The target was a family 2 glycosyltransferase from Xanthomonas oryzae, possibly a single domain of the protein. The site comprised two helical stretches and the neighbouring strands and loops.

Target sequence: MDRPRILHCITVYNGRAFVPPAIESALRLDQQEAQIDVLVLDDASPEPGWSEELSAFCKERGVMYYCTPRNLGIPRNVSLGMLTAVKRGYDYVVISNSDVLYPET

Starting antibody Fv: VH: EVQLQQSGAELVRAGSSVKMSCKASGYDDEFININWVKQRPGQGLEWIGYIFTEFGDTKYNEKFKGKTTLTVDKSSSTAYMQLRSLTSEDSAVYFCARNDPFTSQNGFDYWGQGTTLTVSS VL: DISMTQGTSSLSARLGDRVTISCRASQDIKNFLNWYQQKPDGTVSLLIYYANKLHSGVPSRFSGSGSGTDYSLTISTLEQEDIATYFCQQDYSYPWTFGGGTKLEIK

The two are predicted to dock like this:
Amino acid sequence: MDRPRILHCITVYNGRAFVPPAIESALRLDQQEAQIDVLVLDDASPEPGWSEELSAFCKERGVMYYCTPRNLGIPRNVSLGMLTAVKRGYDYVVISNSDVLYPET
Amino acid sequence: EVQLQQSGAELVRAGSSVKMSCKASGYDDEFININWVKQRPGQGLEWIGYIFTEFGDTKYNEKFKGKTTLTVDKSSSTAYMQLRSLTSEDSAVYFCARNDPFTSQNGFDYWGQGTTLTVSS
Amino acid sequence: DISMTQGTSSLSARLGDRVTISCRASQDIKNFLNWYQQKPDGTVSLLIYYANKLHSGVPSRFSGSGSGTDYSLTISTLEQEDIATYFCQQDYSYPWTFGGGTKLEIK
Repeated sequence: MDRPRILHCITVYNGRAFVPPAIESALRLDQQEAQIDVLVLDDASPEPGWSEELSAFCKERGVMYYCTPRNLGIPRNVSLGMLTAVKRGYDYVVISNSDVLYPET
Repeated sequence: EVQLQQSGAELVRAGSSVKMSCKASGYDDEFININWVKQRPGQGLEWIGYIFTEFGDTKYNEKFKGKTTLTVDKSSSTAYMQLRSLTSEDSAVYFCARNDPFTSQNGFDYWGQGTTLTVSS
Repeated sequence: DISMTQGTSSLSARLGDRVTISCRASQDIKNFLNWYQQKPDGTVSLLIYYANKLHSGVPSRFSGSGSGTDYSLTISTLEQEDIATYFCQQDYSYPWTFGGGTKLEIK
């Protein structure tokens, strides 16, 4: 039987200082007992060039990335994360904002 | 797998509007972006914009923002593009093409067959 | 806007030849570069994404290379069915933009 599939959604609005560490912390989570996919939900961050920079950062690390075409707010991005987990057959969803750091093990 | 079926050729008068369609079918037709691309005869391709089918959220190339309106009917999995105030510069083949919103930078992996628009004076 | 330049608009080659098509971006696009094939009947399909990733179902004779501002599409052994126009496209920064195309013919 396959390991349970977890979708870990990280919501982003600007946060250049906090977002990369949060993503890398999420990627370090132990996957022996679960398959974890990371999805970054960028709520149309207004900082010039940041969304392009962030999408490249995610691409290099195998992290899924979606930038809304305009600011839709945290509740809408949380709803998108939950709906994505249901529609794509994940067993669990974790939703966090970009200022959370995880233990390495 | 997604298939995109576009509406038939259109011949319309300058100054009028036209609305063309792109019907998505196949697996996972709910969480996709439908992009629209213009190709004039003997010319390259221009990206017009996309619509995210789940929520109807749109993004436009600024060049087309006053010219075009993108909509979707989620119940029929059909995206629409309306072009207004038509001129001869709008005569072109228009493609719809999809990408996955979460791997949106993996190119347009499915394309419709194109809709030819001819604008007459 | 990022402009994409394909310096050759038309190219003739023989069956079996190795063919290379060039594409240049006006700025670094971080390998966010796709290649499309448009057959003479007008149908368009994806060949390569992210500079060098082969799309599912595309023959292995197609490959992509390059980085920064300079990218290439290579057909290792040209076949009759490869008669088409080839477009590069950047998806790094909006608006997404295409090159002018390179029409490939058999001589």

Residues were numbered sequentially along each chain, and those without a heavy-chain or light-chain label belong to the target. Every structure and outcome here was computed, and none rests on a binding measurement.

The first variant combined heavy-chain P101->M with light-chain F32->Y. The proline had rested on Y66, and the phenylalanine on A56 and K59. A large predicted loss followed. No reliable pose emerged, leaving the cause unresolved.

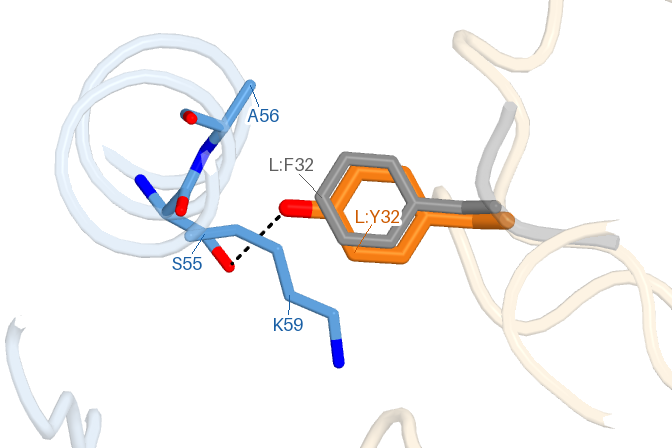
Light-chain F32->Y near target A56 and K59, with the old side chain gray, the new one orange and target residues blue. Each close-up shows one of several predicted models, with close polar atoms joined by dashes; the text goes by what most predictions agree on, which may be fewer bonds.

Heavy-chain F102->S and light-chain Y92->S replaced two aromatics. The first had contacted L39, M64, Y66, T84 and R88, with a backbone hydrogen bond to Y65, while the second lay against E52. This variant ranked far worse. It could not be placed with confidence, perhaps because serine offered too little packing surface.

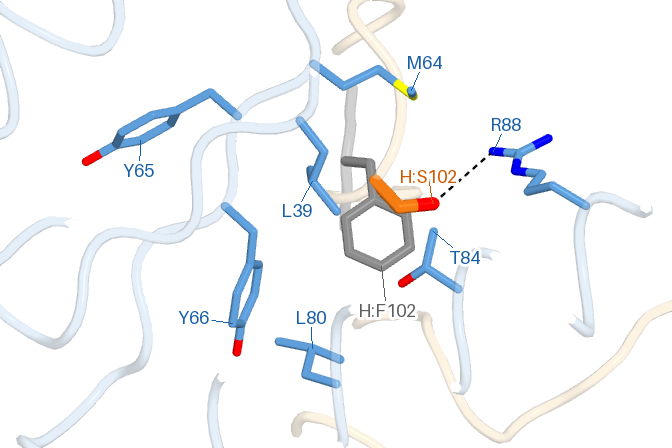
Heavy-chain F102->S with target L39, M64, Y66, T84 and R88.

Light-chain K30->R and F32->S altered a lysine with no steady contact and the ring beside A56 and K59. The pair was predicted to stabilize the complex and became the working design. The arginine reached A56 and formed a salt bridge with E60, the serine hydrogen-bonded to K59, and light-chain D91 also paired with K59. Removing the ring may have given this lysine access to polar partners.

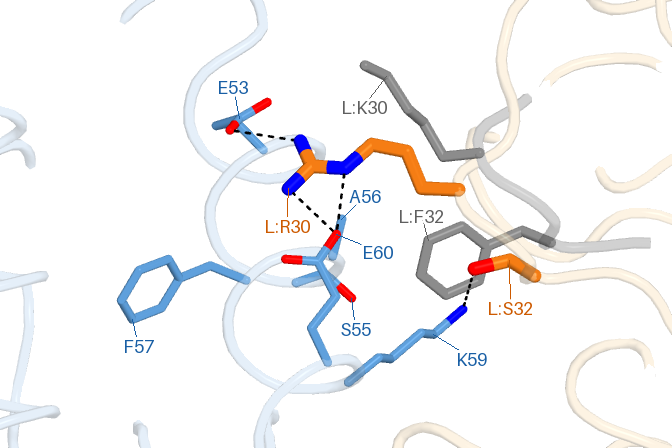
Light-chain F32->S and K30->R with target A56, K59 and E60.

Heavy-chain S104->G removed a serine that touched K59 and hydrogen-bonded to the V63 backbone, while light-chain S32->R replaced the serine bonded to K59. The result was expected to be a much weaker binder. No dependable pose was obtained, but glycine may have loosened the loop, or arginine repelled K59.

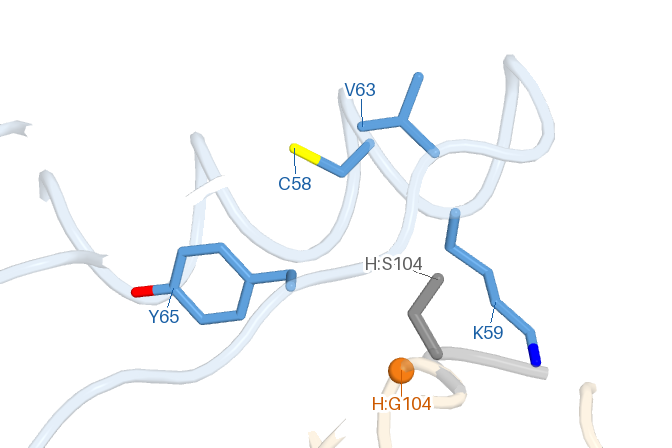
Heavy-chain S104->G near target K59 and V63.

Heavy-chain F52->I and F102->Y changed one ring on Y66 and another contacting L39, M64, Y66, L80, T84 and R88. The variant ranked worse. The isoleucine moved to P69, and the tyrosine touched only T84, K87 and R88, suggesting that its hydroxyl suited the nonpolar patch poorly.

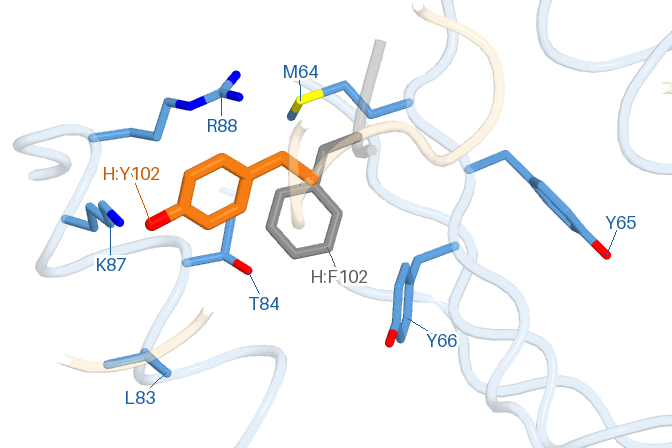
Heavy-chain F102->Y with target Y66, T84, K87 and R88.

Heavy-chain F31->L and F102->L replaced the ring on L83, T84 and K87 and the ring in that same patch. This was a better predicted binder, and both swaps were kept. Heavy-chain L31 contacted T84, K87 and R88, adding a backbone hydrogen bond to R88, while heavy-chain L102 retained Y66 and T84. Smaller side chains may have let the loops settle against the helix.

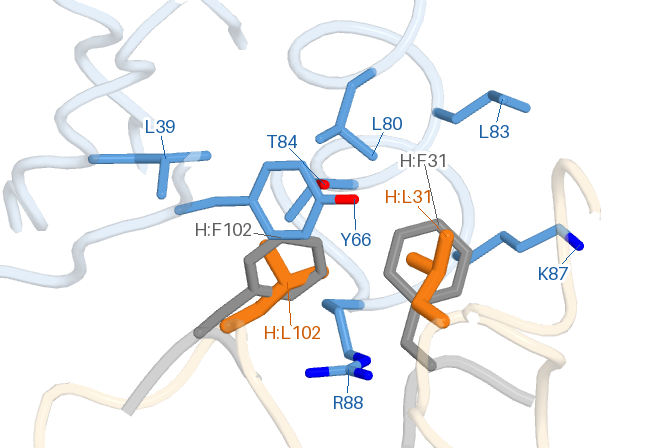
Heavy-chain F102->L and F31->L with target Y66, T84, K87 and R88.

Heavy-chain N99->Y and S104->K changed an asparagine without a steady partner and a serine that now only grazed K59, V63 and M64. A predicted gain made this the working design. The tyrosine merely brushed K59, whereas the lysine lay against G62 and formed a salt bridge with D37. That charge pair was a plausible source of the gain, although neither swap was tested alone.

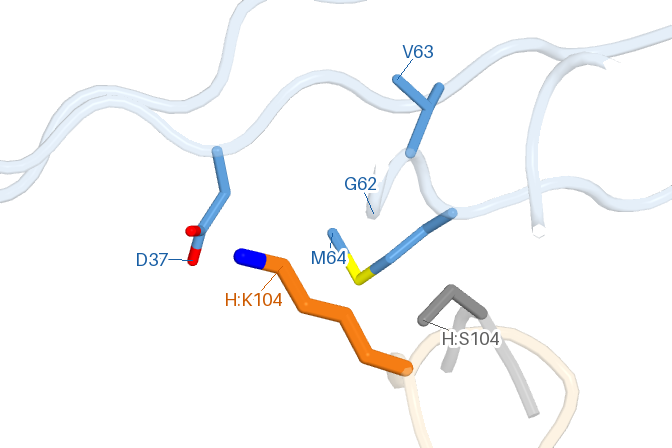
Heavy-chain S104->K with target D37 and G62.

Heavy-chain L102->F accompanied light-chain S93->D. The leucine had touched L39 and T84, with a backbone hydrogen bond to R88, and the serine had hydrogen-bonded to E52. The ranking was essentially unchanged, so the working design stayed. The ring added Y66 and L80, but the aspartate put a negative charge beside E52, and these effects may have cancelled.

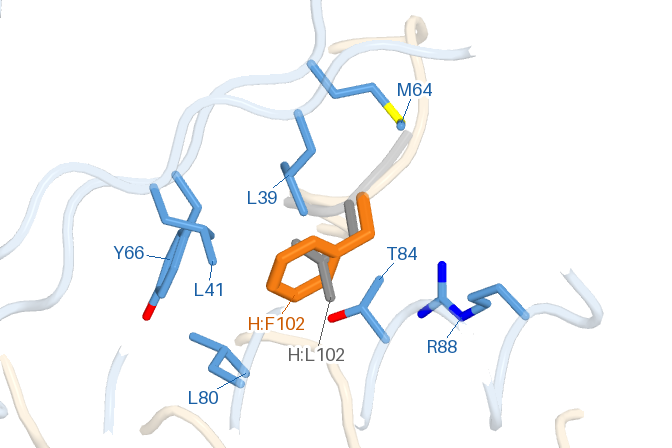
Heavy-chain L102->F with target L39, Y66, L80 and T84.

Heavy-chain Y50->G removed a ring that skimmed Y66, C67 and P69, and light-chain D91->S removed a salt-bridge partner of K59. Together they were predicted to destabilize the complex severely. The glycine had no steady contact and the serine scarcely reached K59. The missing charge pair probably mattered, though the ring may also have supported neighbouring loops.

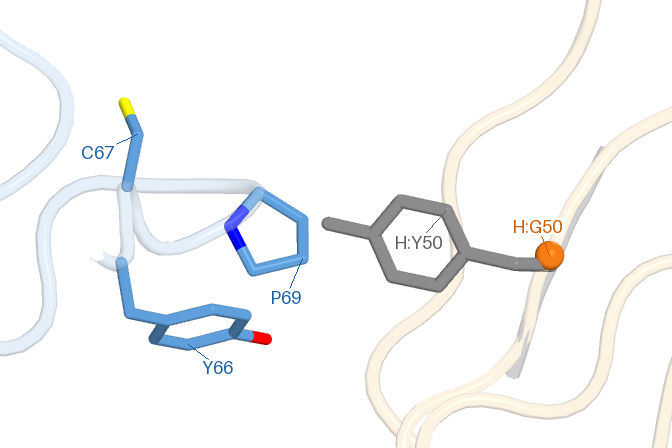
Heavy-chain Y50->G near target Y66, C67 and P69.

Heavy-chain D29->N and Y50->R replaced that same ring and an aspartate that by now lay against K87 and formed a salt bridge with R88. The variant was a poorer predicted binder. Neither new residue held a contact, and heavy-chain L31 lost its hydrogen bond to R88. A neutral amide presumably suited this basic helix end less well.

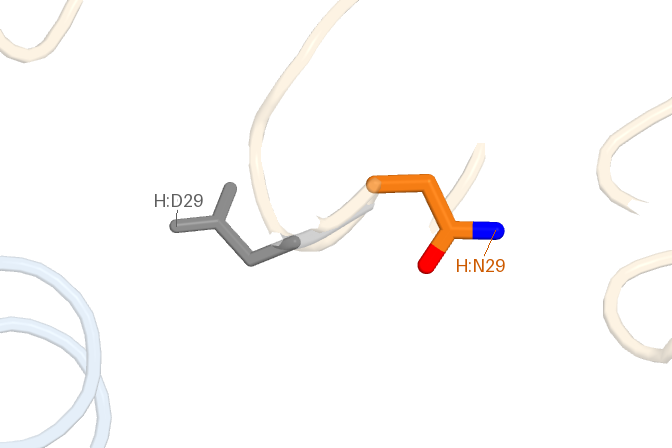
Heavy-chain D29->N, with the old binder laid onto the new pose and no target residue close enough to draw.

Heavy-chain D29->Q again removed the charge facing R88, while light-chain R30->N replaced an arginine that touched A56 and bridged E53 and E60. This combination ranked worse. The glutamine found no steady partner and the asparagine kept only A56, consistent with a cost for losing complementary charges.

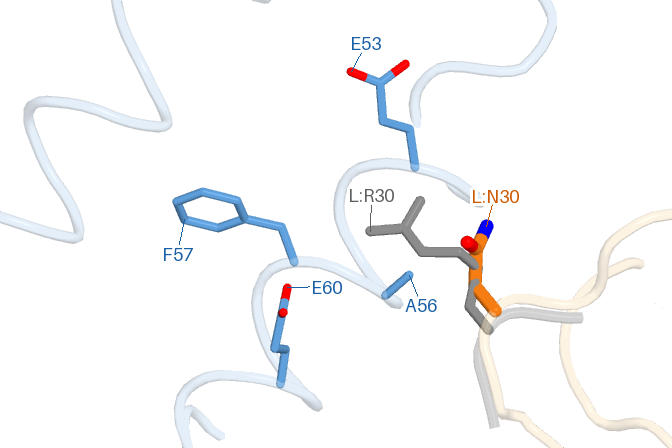
Light-chain R30->N with target E53, A56 and E60.

Heavy-chain L31->I and L102->I exchanged two leucines, one on L83, T84 and K87, the other on L39 and T84, each with a backbone hydrogen bond to R88. The outcome was a predicted loss. Packing largely persisted, but heavy-chain I31 lacked the hydrogen bond, and heavy-chain D29 lost its salt bridge. Branching nearer the backbone may have shifted their loop.

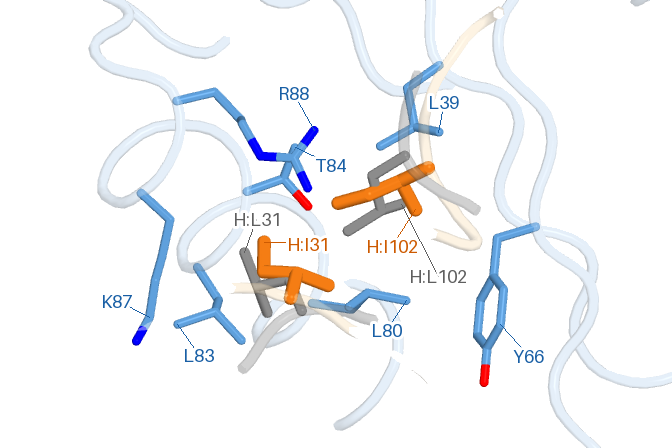
Heavy-chain L102->I and L31->I with target L39, T84, K87 and R88.

Heavy-chain L31->F restored the original ring in place of the leucine on L83, T84 and K87, while heavy-chain D57->S changed an aspartate that touched P69 and paired with R76. A much weaker binder was expected. The ring contacted L80 and T84 without the hydrogen bond to R88, and the serine kept only P69. Either missing polar interaction could have contributed.

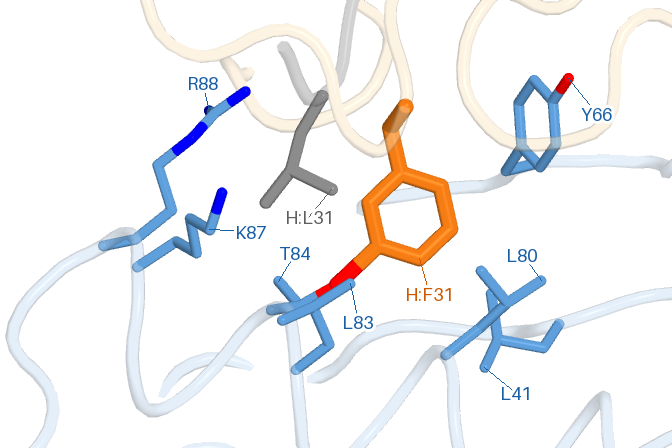
Heavy-chain L31->F with target L80, T84, K87 and R88.

Heavy-chain F52->I and light-chain Y92->S replaced rings lying on L80 and E52, respectively. The variant ranked far worse. The isoleucine again turned to P69, and the serine made only glancing contact with E52. Both swaps had appeared in earlier predicted losses, suggesting that the rings supplied useful packing.

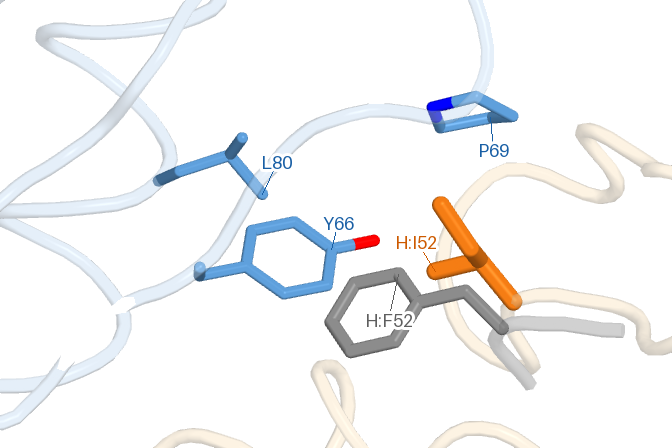
Heavy-chain F52->I with target Y66, P69 and L80.

Heavy-chain D57->K reversed the charge paired with R76, and heavy-chain T103->W enlarged a residue that grazed M64. The predicted loss was large. The lysine sat close to R76, the tryptophan only brushed M64 and R88, and heavy-chain F55 lost contact with R76 and L80. Charge repulsion was a likely contributor.

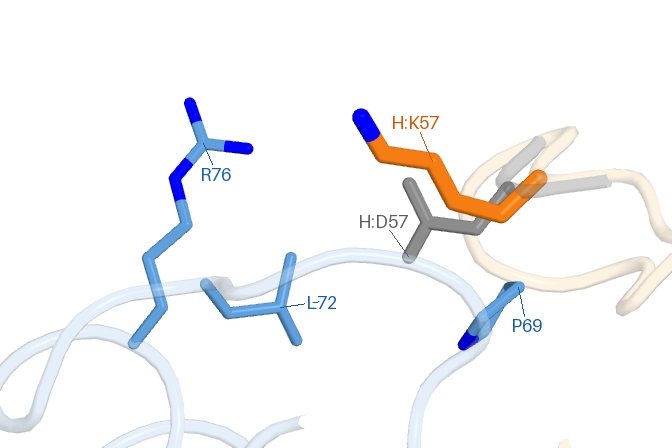
Heavy-chain D57->K with target P69, L72 and R76.

The best design overall carried heavy-chain F31->L, N99->Y, F102->L and S104->K, with light-chain K30->R and F32->S. It ranked far better than the start and had a confidently modelled interface.

Final design: VH: EVQLQQSGAELVRAGSSVKMSCKASGYDDELININWVKQRPGQGLEWIGYIFTEFGDTKYNEKFKGKTTLTVDKSSSTAYMQLRSLTSEDSAVYFCARYDPLTKQNGFDYWGQGTTLTVSS VL: DISMTQGTSSLSARLGDRVTISCRASQDIRNSLNWYQQKPDGTVSLLIYYANKLHSGVPSRFSGSGSGTDYSLTISTLEQEDIATYFCQQDYSYPWTFGGGTKLEIK

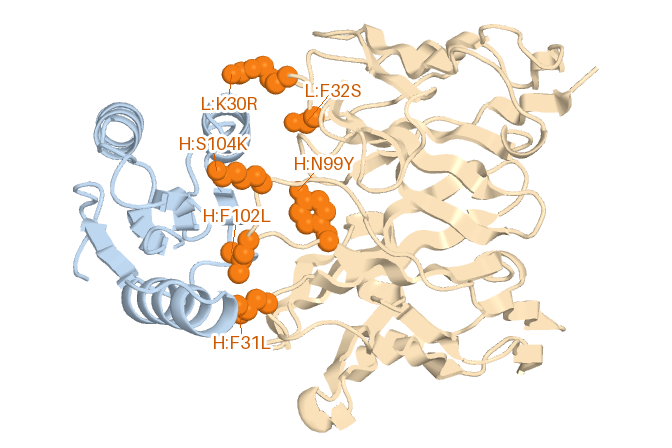
The final complex, with the target pale blue, the binder pale orange and side chains that differ from the start as orange spheres.

Because swaps came in pairs, individual preferences remained inferences. The predictions favored nonpolar packing across L39, Y66, L80, L83 and T84, supplied by heavy-chain L31, F52, F55, P101 and L102, with phenylalanine apparently also tolerated at heavy-chain 102. Around this patch they favored complementary charges: heavy-chain D29 and D100 for R88, heavy-chain D57 for R76, heavy-chain K104 for D37, light-chain R30 for E53 and E60, and light-chain D91 for K59. Small polar light-chain S32 suited K59, while light-chain Y92 and S93 covered E52. The predictions argued against neutralizing or reversing those charges, removing the rings at heavy-chain 50 and 52 or light-chain 92, placing bulk at light-chain 32, and using isoleucine at heavy-chain 31 or a hydroxyl-bearing side chain at heavy-chain 102.